A nanobody against a bacterial CPXCG motif-containing cysteine-rich protein

The site on this bacterial CPXCG motif-containing cysteine-rich protein posed a problem of mixed chemistry. Built mostly from strands, it placed greasy side chains beside charges of both signs and polar backbone groups, so a binder had to cover nonpolar surface without stranding charges or hydrogen-bonding partners. All structures and binding outcomes here were computed rather than measured.

Target sequence: MSDDLQFESFEDAQFEKHFKCPYCHEKISMVLDISEPGRQYYVEDCEVCCKPIQISYSSDQGKLVDFFAQTI

Starting nanobody: QVQLQESGGGLVQAGGSLRLSCAASGQTSSIHAMGWFRQAPGKEREFVALIYLSSGRTYYADSVQGRFTISRDNAETTVYLQMNSLKPEDTAVYYCAATDDSDIYSEVDLDYWGQGTQVTVSS

The two are predicted to dock like this:
């Protein structure tokens, strides 16, 4: 049964990324899913100013690549 | 450390094109990303474009998407901003910026800045 090994690998693929909000410049963090290879692209609100941030990154072999946070 | 020198600014009529260049010197092997920002009189500096030097991945502000193109020449650690279909609203001082910090990348987190080059778009 290989299912248990894949389940544990899934839980280890979260990455806490710290960056400055492009609106309010406060240093914030977000938990990113790096378990799936390829491009991730979604919107999440700043925890301080509540404005929507476009989040872009790729995951390559469990590593965060090409991260960018920008205004909408 | 890293020094950035912009060139290519000037006066151009609306609808025209202009190409900016930014040459990096110093400890350039540590640079992970380079980009362009601009500041119009009485306004805050705003993000224009960014390129990751290793992957070539680019990001653009919505206001310039489809009109501006950032590109790179890794042999000389130089980036370019091709500006097409220019509008009077694009009038600003354009700054080149770069970062060697692989952990923090957002449109406000760049470490090195050039002195800027003026772009003026007349009606």
């Amino acid at each position: 049964m290989s299912d248990d090994l894949q389940f544990e690998s899934f839980e280890d693929a979260q990455f806490e990324k710290h960056f400055k909000c492009p609106y309010c410049h406060e240093k914030i963090s977000m938990v990113l899913d790096i378990s799936e290879p390829g491009r991730q692209y979604y919107v999440e609100d700043c925890e301080v100013c509540c404005k929507p941030i476009q989040i872009s990154y790729s995951s390559d072999q469990g590593k965060l690549v090409d991260f960018f946070a920008q205004t909408i | 450390q890293v020094q950035l020198q912009e060139s290519g600014g000037g006066l151009v009529q609306a609808g025209g094109s202009l190409r900016l260049s930014c040459a990096a010197s110093g400890q350039t092997s540590s640079i992970h990303a380079m980009g362009w920002f601009r500041q119009a009189p009485g306004k805050e500096r705003e993000f224009v474009a960014l390129i990751y030097l290793s992957s070539g991945r680019t990001y653009y502000a919505d206001s310039v998407q489809g009109r501006f193109t950032i590109s790179r020449d890794n042999a000389e650690t130089t980036v370019y901003l091709q500006m097409n279909s220019l509008k009077p609203e694009d009038t600003a001082v354009y700054y080149c910026a770069a970062t060697d910090d692989s952990d923090i990348y957002s449109e406000v987190d760049l470490d090195y800045w050039g002195q800027g080059t003026q772009v003026t778009v007349s009606s």

Numbering runs sequentially along each chain and follows no antibody scheme. At the start, the binder's framework F47 and CDR2 L50 rested against target F68. The rest of its CDR2 contacts centred on target R39 and D66, while CDR3 reached target K17, K20 and their neighbours. Each candidate was made by editing the running best and was compared with it. Edits were discarded unless stated otherwise.

1. Y52->L + D109->N, in CDR2 and CDR3, was predicted to weaken binding sharply, and no reliable complex emerged. Binder Y52 had lain against target D66 and hydrogen-bonded to the F67 backbone, while binder D109 had engaged target K20. Leucine lacks the hydroxyl and asparagine the charge, so either loss could have mattered.

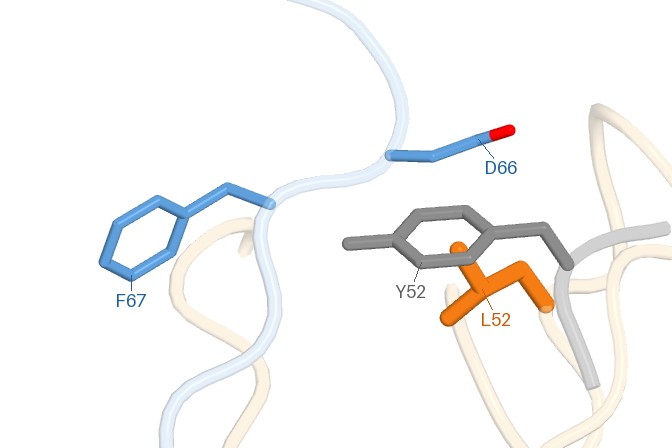
Y52->L beside target D66 and F67, with the old side chain gray, the new one orange and target residues blue. Dashes in these pictures mark polar contacts in a single prediction; the text goes by what most predictions agree on, which may be fewer bonds.

2. With Y59->F in CDR2, predicted affinity fell. The tyrosine had hydrogen-bonded to target R39 and the D66 backbone and pressed against R39, S56 and F68. Phenylalanine touched D66 and F68 but made neither bond. Binder R57 gained a salt bridge to target D66, which apparently did not make up for the missing hydroxyl.

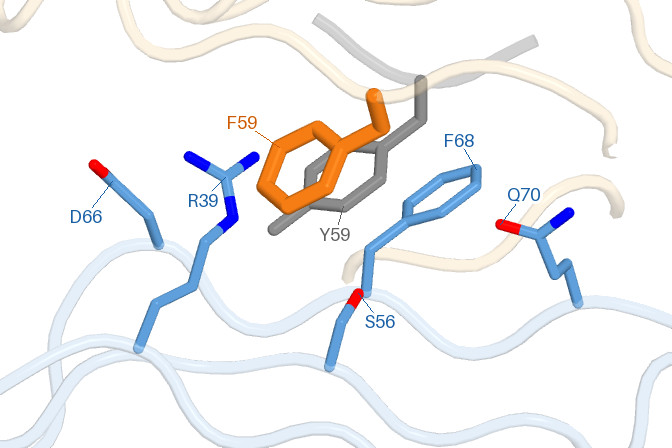
Y59->F among target R39, S56, D66 and F68.

3. D103->E + E107->S, both in CDR3, left computed binding about the same. Binder D103 had bonded through its backbone to target K17, whereas glutamate only grazed K17 and H18. Serine at 107 kept the contact with target F68 and the backbone bond to A69 but let go of P22 and Q70. Binder V108 also slipped off target K20. These contacts seemed dispensable, unless the edits offset each other.

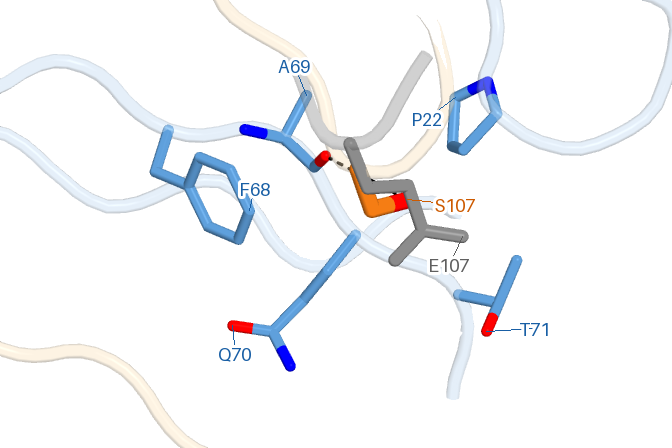
E107->S near target P22, F68, A69 and Q70.

4. The CDR2 pair S55->G + Y59->G ranked far worse and could not be placed with confidence. It removed the serine's hydrogen bond to target D66 and the entire ring that had covered target S56 and F68. Glycines may also have loosened the loop, but the two edits could not be told apart.

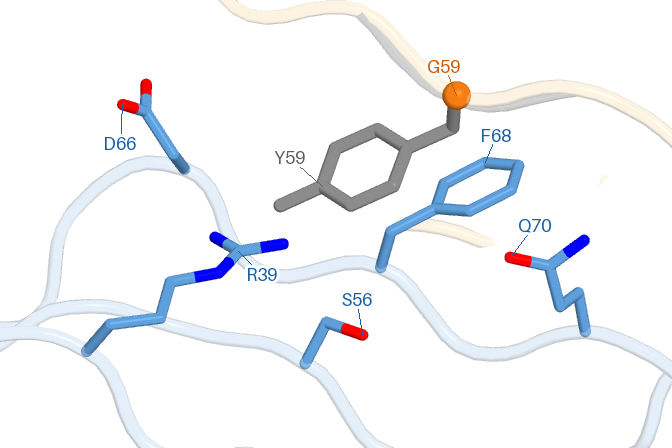
Y59->G, laid onto the earlier design's pose, with target R39, S56, D66 and F68.

5. Y59->T alone sent computed binding steeply down, leaving no dependable pose. Threonine retains a hydroxyl but holds it close to the backbone. It probably could neither reach the tyrosine's polar partners nor replace the ring against target F68.

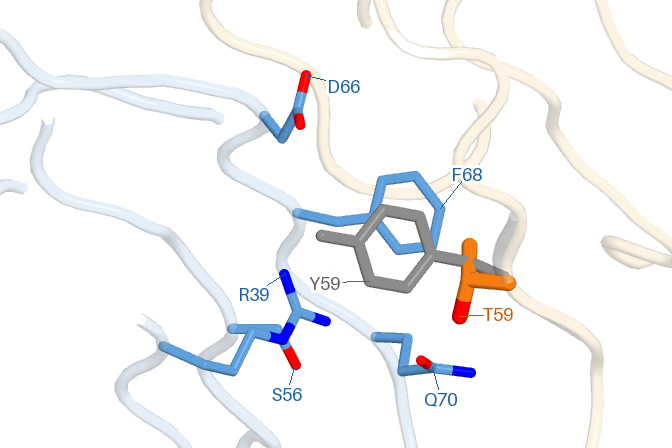
Y59->T, superimposed on the earlier design's pose, near target R39, D66 and F68.

6. Under R57->F + E107->A, the modelled interaction got weaker and its geometry became uncertain. Binder R57, in CDR2, had lain against target D66 and the like-charged R39. Phenylalanine removed that possible repulsion along with any attraction to D66, while alanine shortened a side chain that had touched target P22, F68 and Q70. Neither edit was isolated here.

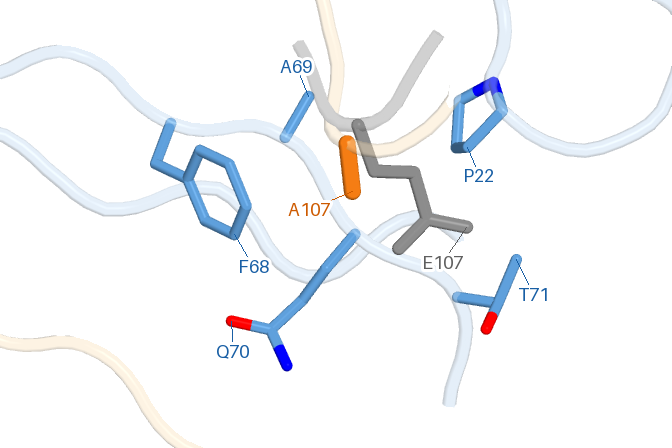
E107->A with target P22, F68, A69 and Q70.

7. Predicted affinity fell a long way with I104->Q + S106->I in CDR3, and no credible arrangement was found. Binder I104 had only brushed target K17, but S106 had hydrogen-bonded to the target K20 backbone. Isoleucine cannot supply that side-chain bond and might have crowded the strand, although the glutamine could also have disturbed the loop.

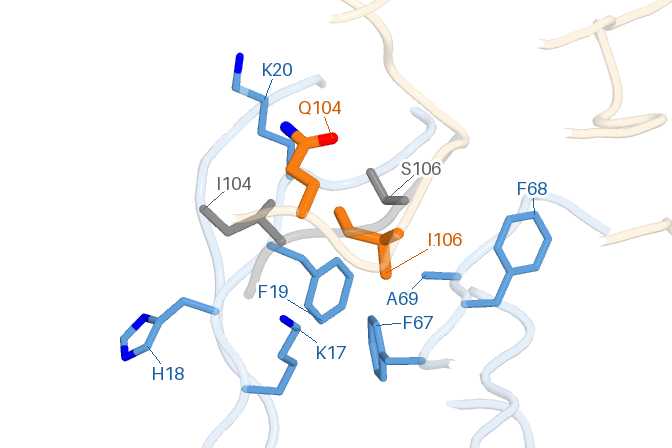
S106->I and I104->Q near target K17, F19, K20 and F67.

8. Y52->R + Y59->G ranked much worse, with no trustworthy pose. Both CDR2 tyrosines were gone, and with them the side chains that had bonded to the target backbone at F67 and D66. Arginine might in principle have paired with target D66, but nothing suggested that it compensated.

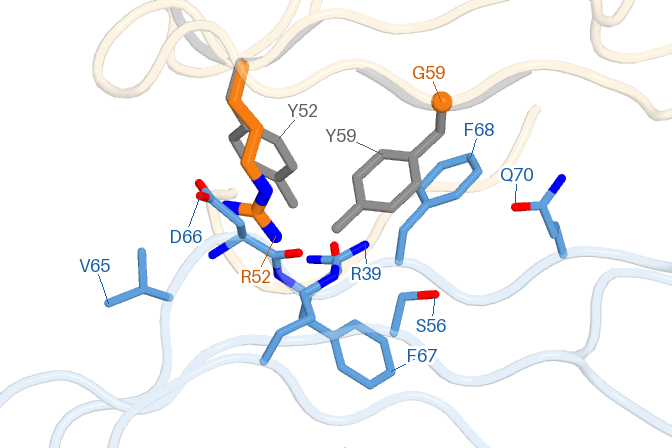
Y59->G and Y52->R, laid onto the earlier design's pose, around target R39, D66, F67 and F68.

9. With D103->Q + Y105->D in CDR3, predicted affinity rose. Binder Y105 had merely skimmed target K17 and F67 to A69, whereas aspartate formed a salt bridge with K17 and nestled against F19. Glutamine at 103 lost the backbone bond to target K17 and only grazed K17 and L64, and binder V108 came off target K20. The new charge pair was a plausible cause, though the edits were not separated. Both were carried into the new running best.

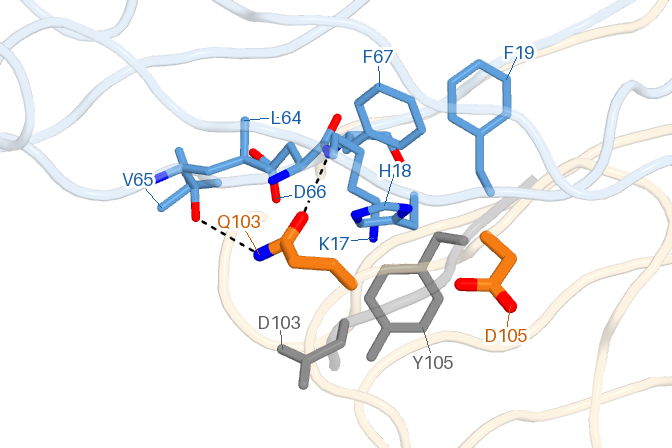
Y105->D and D103->Q beside target K17, F19 and L64.

10. Y59->T + Q103->F was predicted to weaken binding severely, and the complex was left unresolved. In the running best, binder Y59 no longer bonded to target R39 but still held S56, F68 and the D66 backbone. Threonine there had already been costly by itself, so little could be learned about phenylalanine at the lightly engaged position 103.

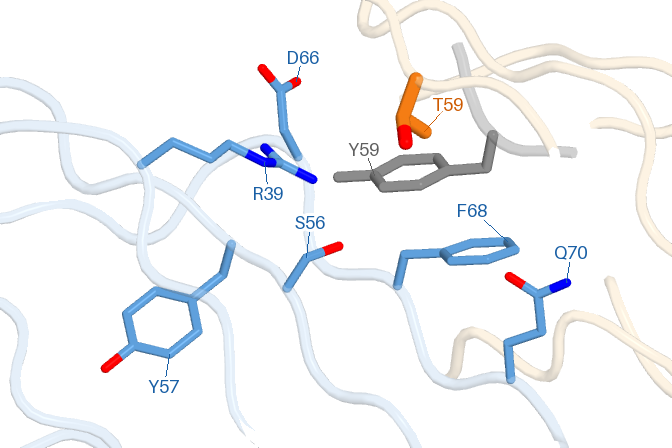
Y59->T facing target S56, D66 and F68.

11. E107->A by itself made the modelled interaction stronger. Alanine kept the contact with target F68 and gave up those with P22 and Q70, so added contact did not explain the gain. Removing a charge from beside nonpolar residues may have lowered the cost of shedding water. The edit joined the running best. In hindsight, R57->F was the likelier liability in candidate 6, although the background differed.

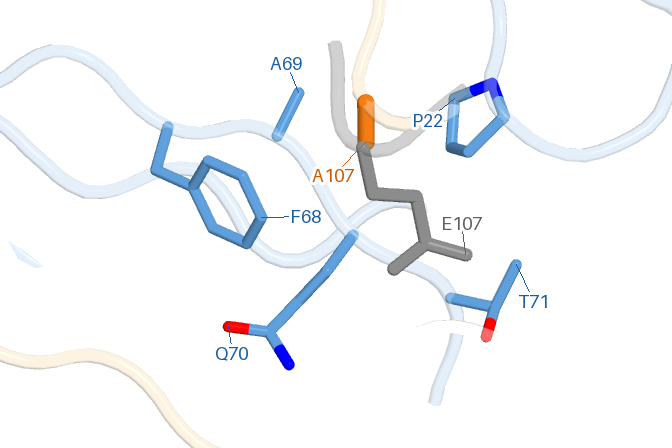
E107->A next to target P22, F68 and Q70.

12. Computed binding was essentially unchanged by S55->T in CDR2. Threonine preserved the hydrogen bond to target D66 and added some packing against it. Either small hydroxyl residue seemed to serve, and serine stayed.

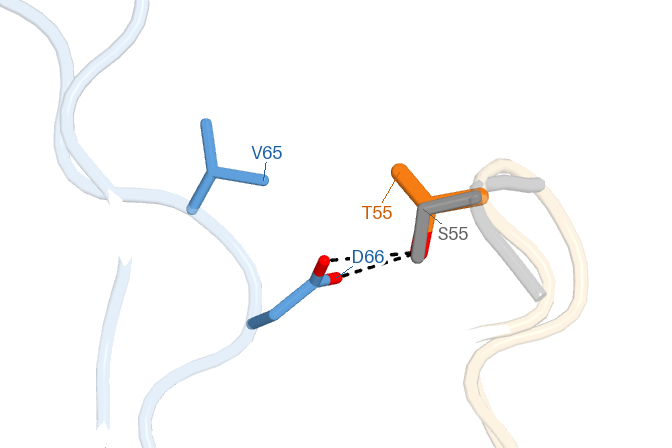
S55->T beside target V65 and D66.

13. For Y59->H + D105->S, computed binding went far down and no pose was convincing. Histidine offered a shorter ring in place of the one spanning target S56, D66 and F68. Serine removed the charge that had paired with target K17, at a position that had also bonded backbone to backbone with K20. Either edit could have been responsible.

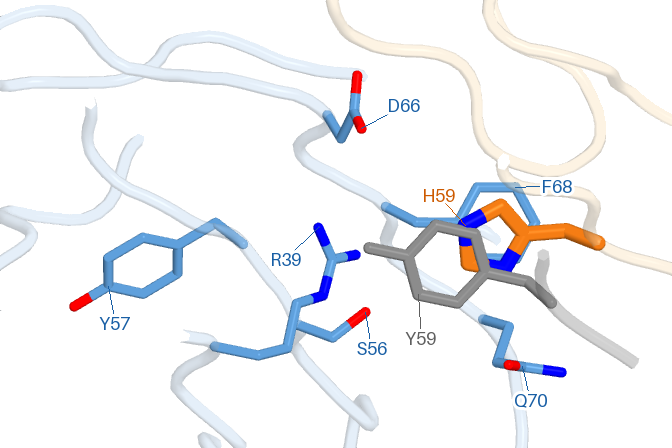
Y59->H near target S56, D66 and F68.

14. R57->W + Y59->K ranked far worse, without a reliable placement. Tryptophan put a bulky neutral ring where arginine had met target R39 and D66. Lysine replaced the ring on target F68 with a flexible cation that R39 might repel. Their separate effects remained unknown.

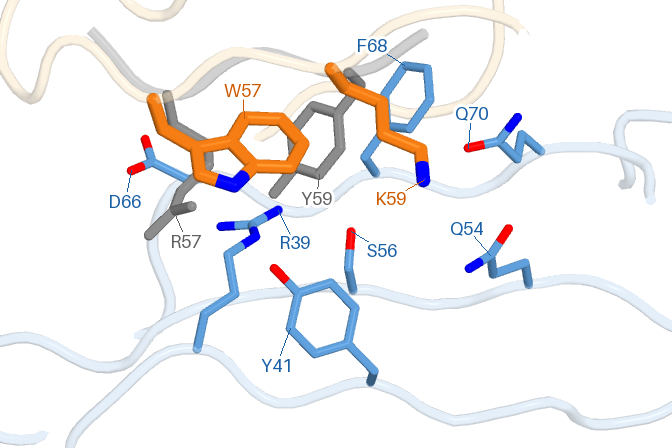
Y59->K and R57->W among target R39, S56, D66 and F68.

15. Y52->M greatly weakened the modelled interaction. Tyrosine had packed against target D66 and F67 and bonded to the F67 backbone, whereas methionine scarcely reached F67. CDR3 gained bonds from D105 and S106 to the target backbone at A69 and K20, and binder V108 met target P22. These did not compensate, which suggested that the ring, its hydroxyl or both were needed.

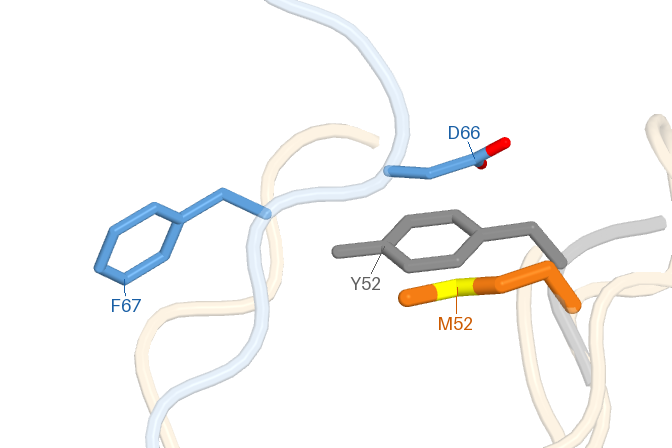
Y52->M with target D66 and F67.

16. Predicted affinity dropped sharply with Q103->W. In the running best, the glutamine had come to rest on target L64 and hydrogen-bonded to its backbone. Tryptophan lay instead against target Q6, F15 and K17, and binder Y52 lost its packing on target F67. The large ring appeared to trade a specific bond for less useful surface while unsettling CDR2.

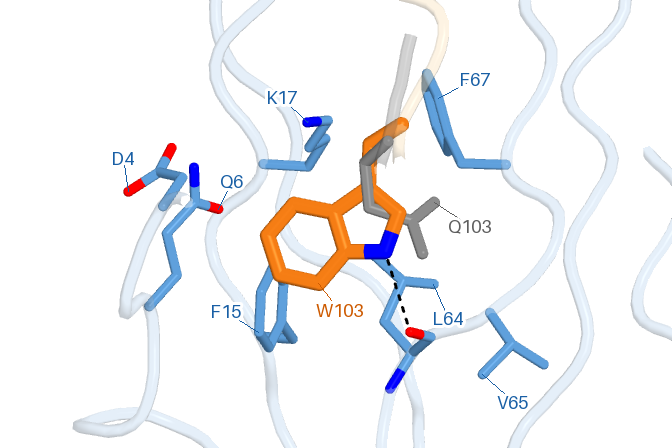
Q103->W amid target Q6, F15, K17 and L64.

17. Y59->V + A107->M was predicted to weaken binding greatly, and the pose was indeterminate. Both binder positions had touched target F68. Valine lacks the tyrosine's reach and hydroxyl, while methionine may have been too large for the alanine's place. Given the threonine result, the valine alone might have sufficed to explain the drop.

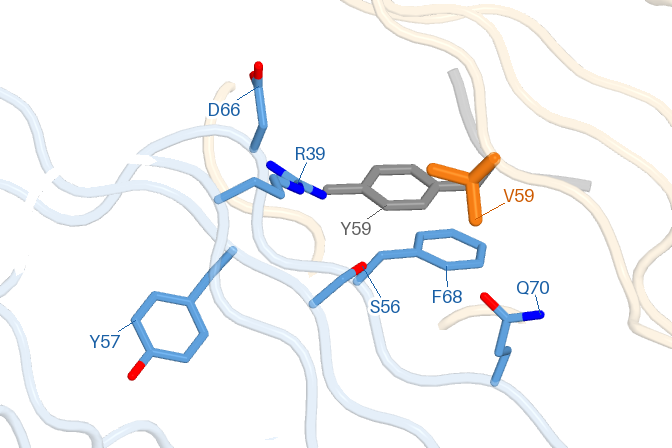
Y59->V near target S56, D66 and F68.

18. With I104->W + S106->E, the modelled interaction got much weaker and no secure pose remained. Binder I104 had lightly touched target K17, F67 and F68, and S106 had sat against K20. Glutamate might have been expected to suit that lysine, but both edits added bulk and may have deformed CDR3. The contacts did not settle the cause.

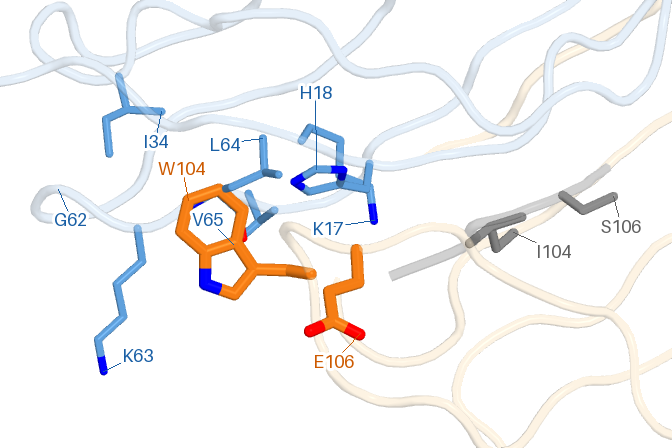
I104->W and S106->E, laid onto the earlier design's pose, near target K17, H18 and L64.

The best design overall was candidate 11, carrying D103->Q + Y105->D + E107->A. It ranked far better than the start, and its predicted interface was of moderate confidence.

Final nanobody: QVQLQESGGGLVQAGGSLRLSCAASGQTSSIHAMGWFRQAPGKEREFVALIYLSSGRTYYADSVQGRFTISRDNAETTVYLQMNSLKPEDTAVYYCAATDDSQIDSAVDLDYWGQGTQVTVSS

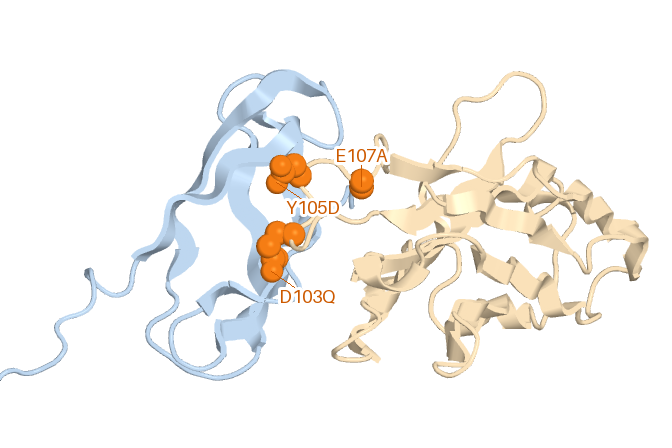
The whole final complex, with the target pale blue, the binder pale orange and side chains that differ from the start as orange spheres.

The predictions favored a binder that gripped the target's D66 to F68 stretch with tyrosines at 52 and 59, each combining ring packing with a backbone hydrogen bond. Every candidate that replaced either ranked worse. Binder F47 and L50 added cover on target F68 and the Y60 backbone bonded to target Q70, though none of these was varied. Position 55 accepted serine or threonine opposite target D66, and arginine remained preferable to the aromatic-bearing variants at 57, which were tested only with other edits.

In CDR3, the predictions favored alanine at 107 against target F68, glutamine at 103 for the L64 backbone, and aspartate at 105 for K17, with binder D109 forming a salt bridge to target K20. They argued against tryptophan at 103 and, less directly, against changing I104 and enlarging S106 together. Above all, they discouraged giving up either CDR2 tyrosine, or adding bulk simply to touch more of the target.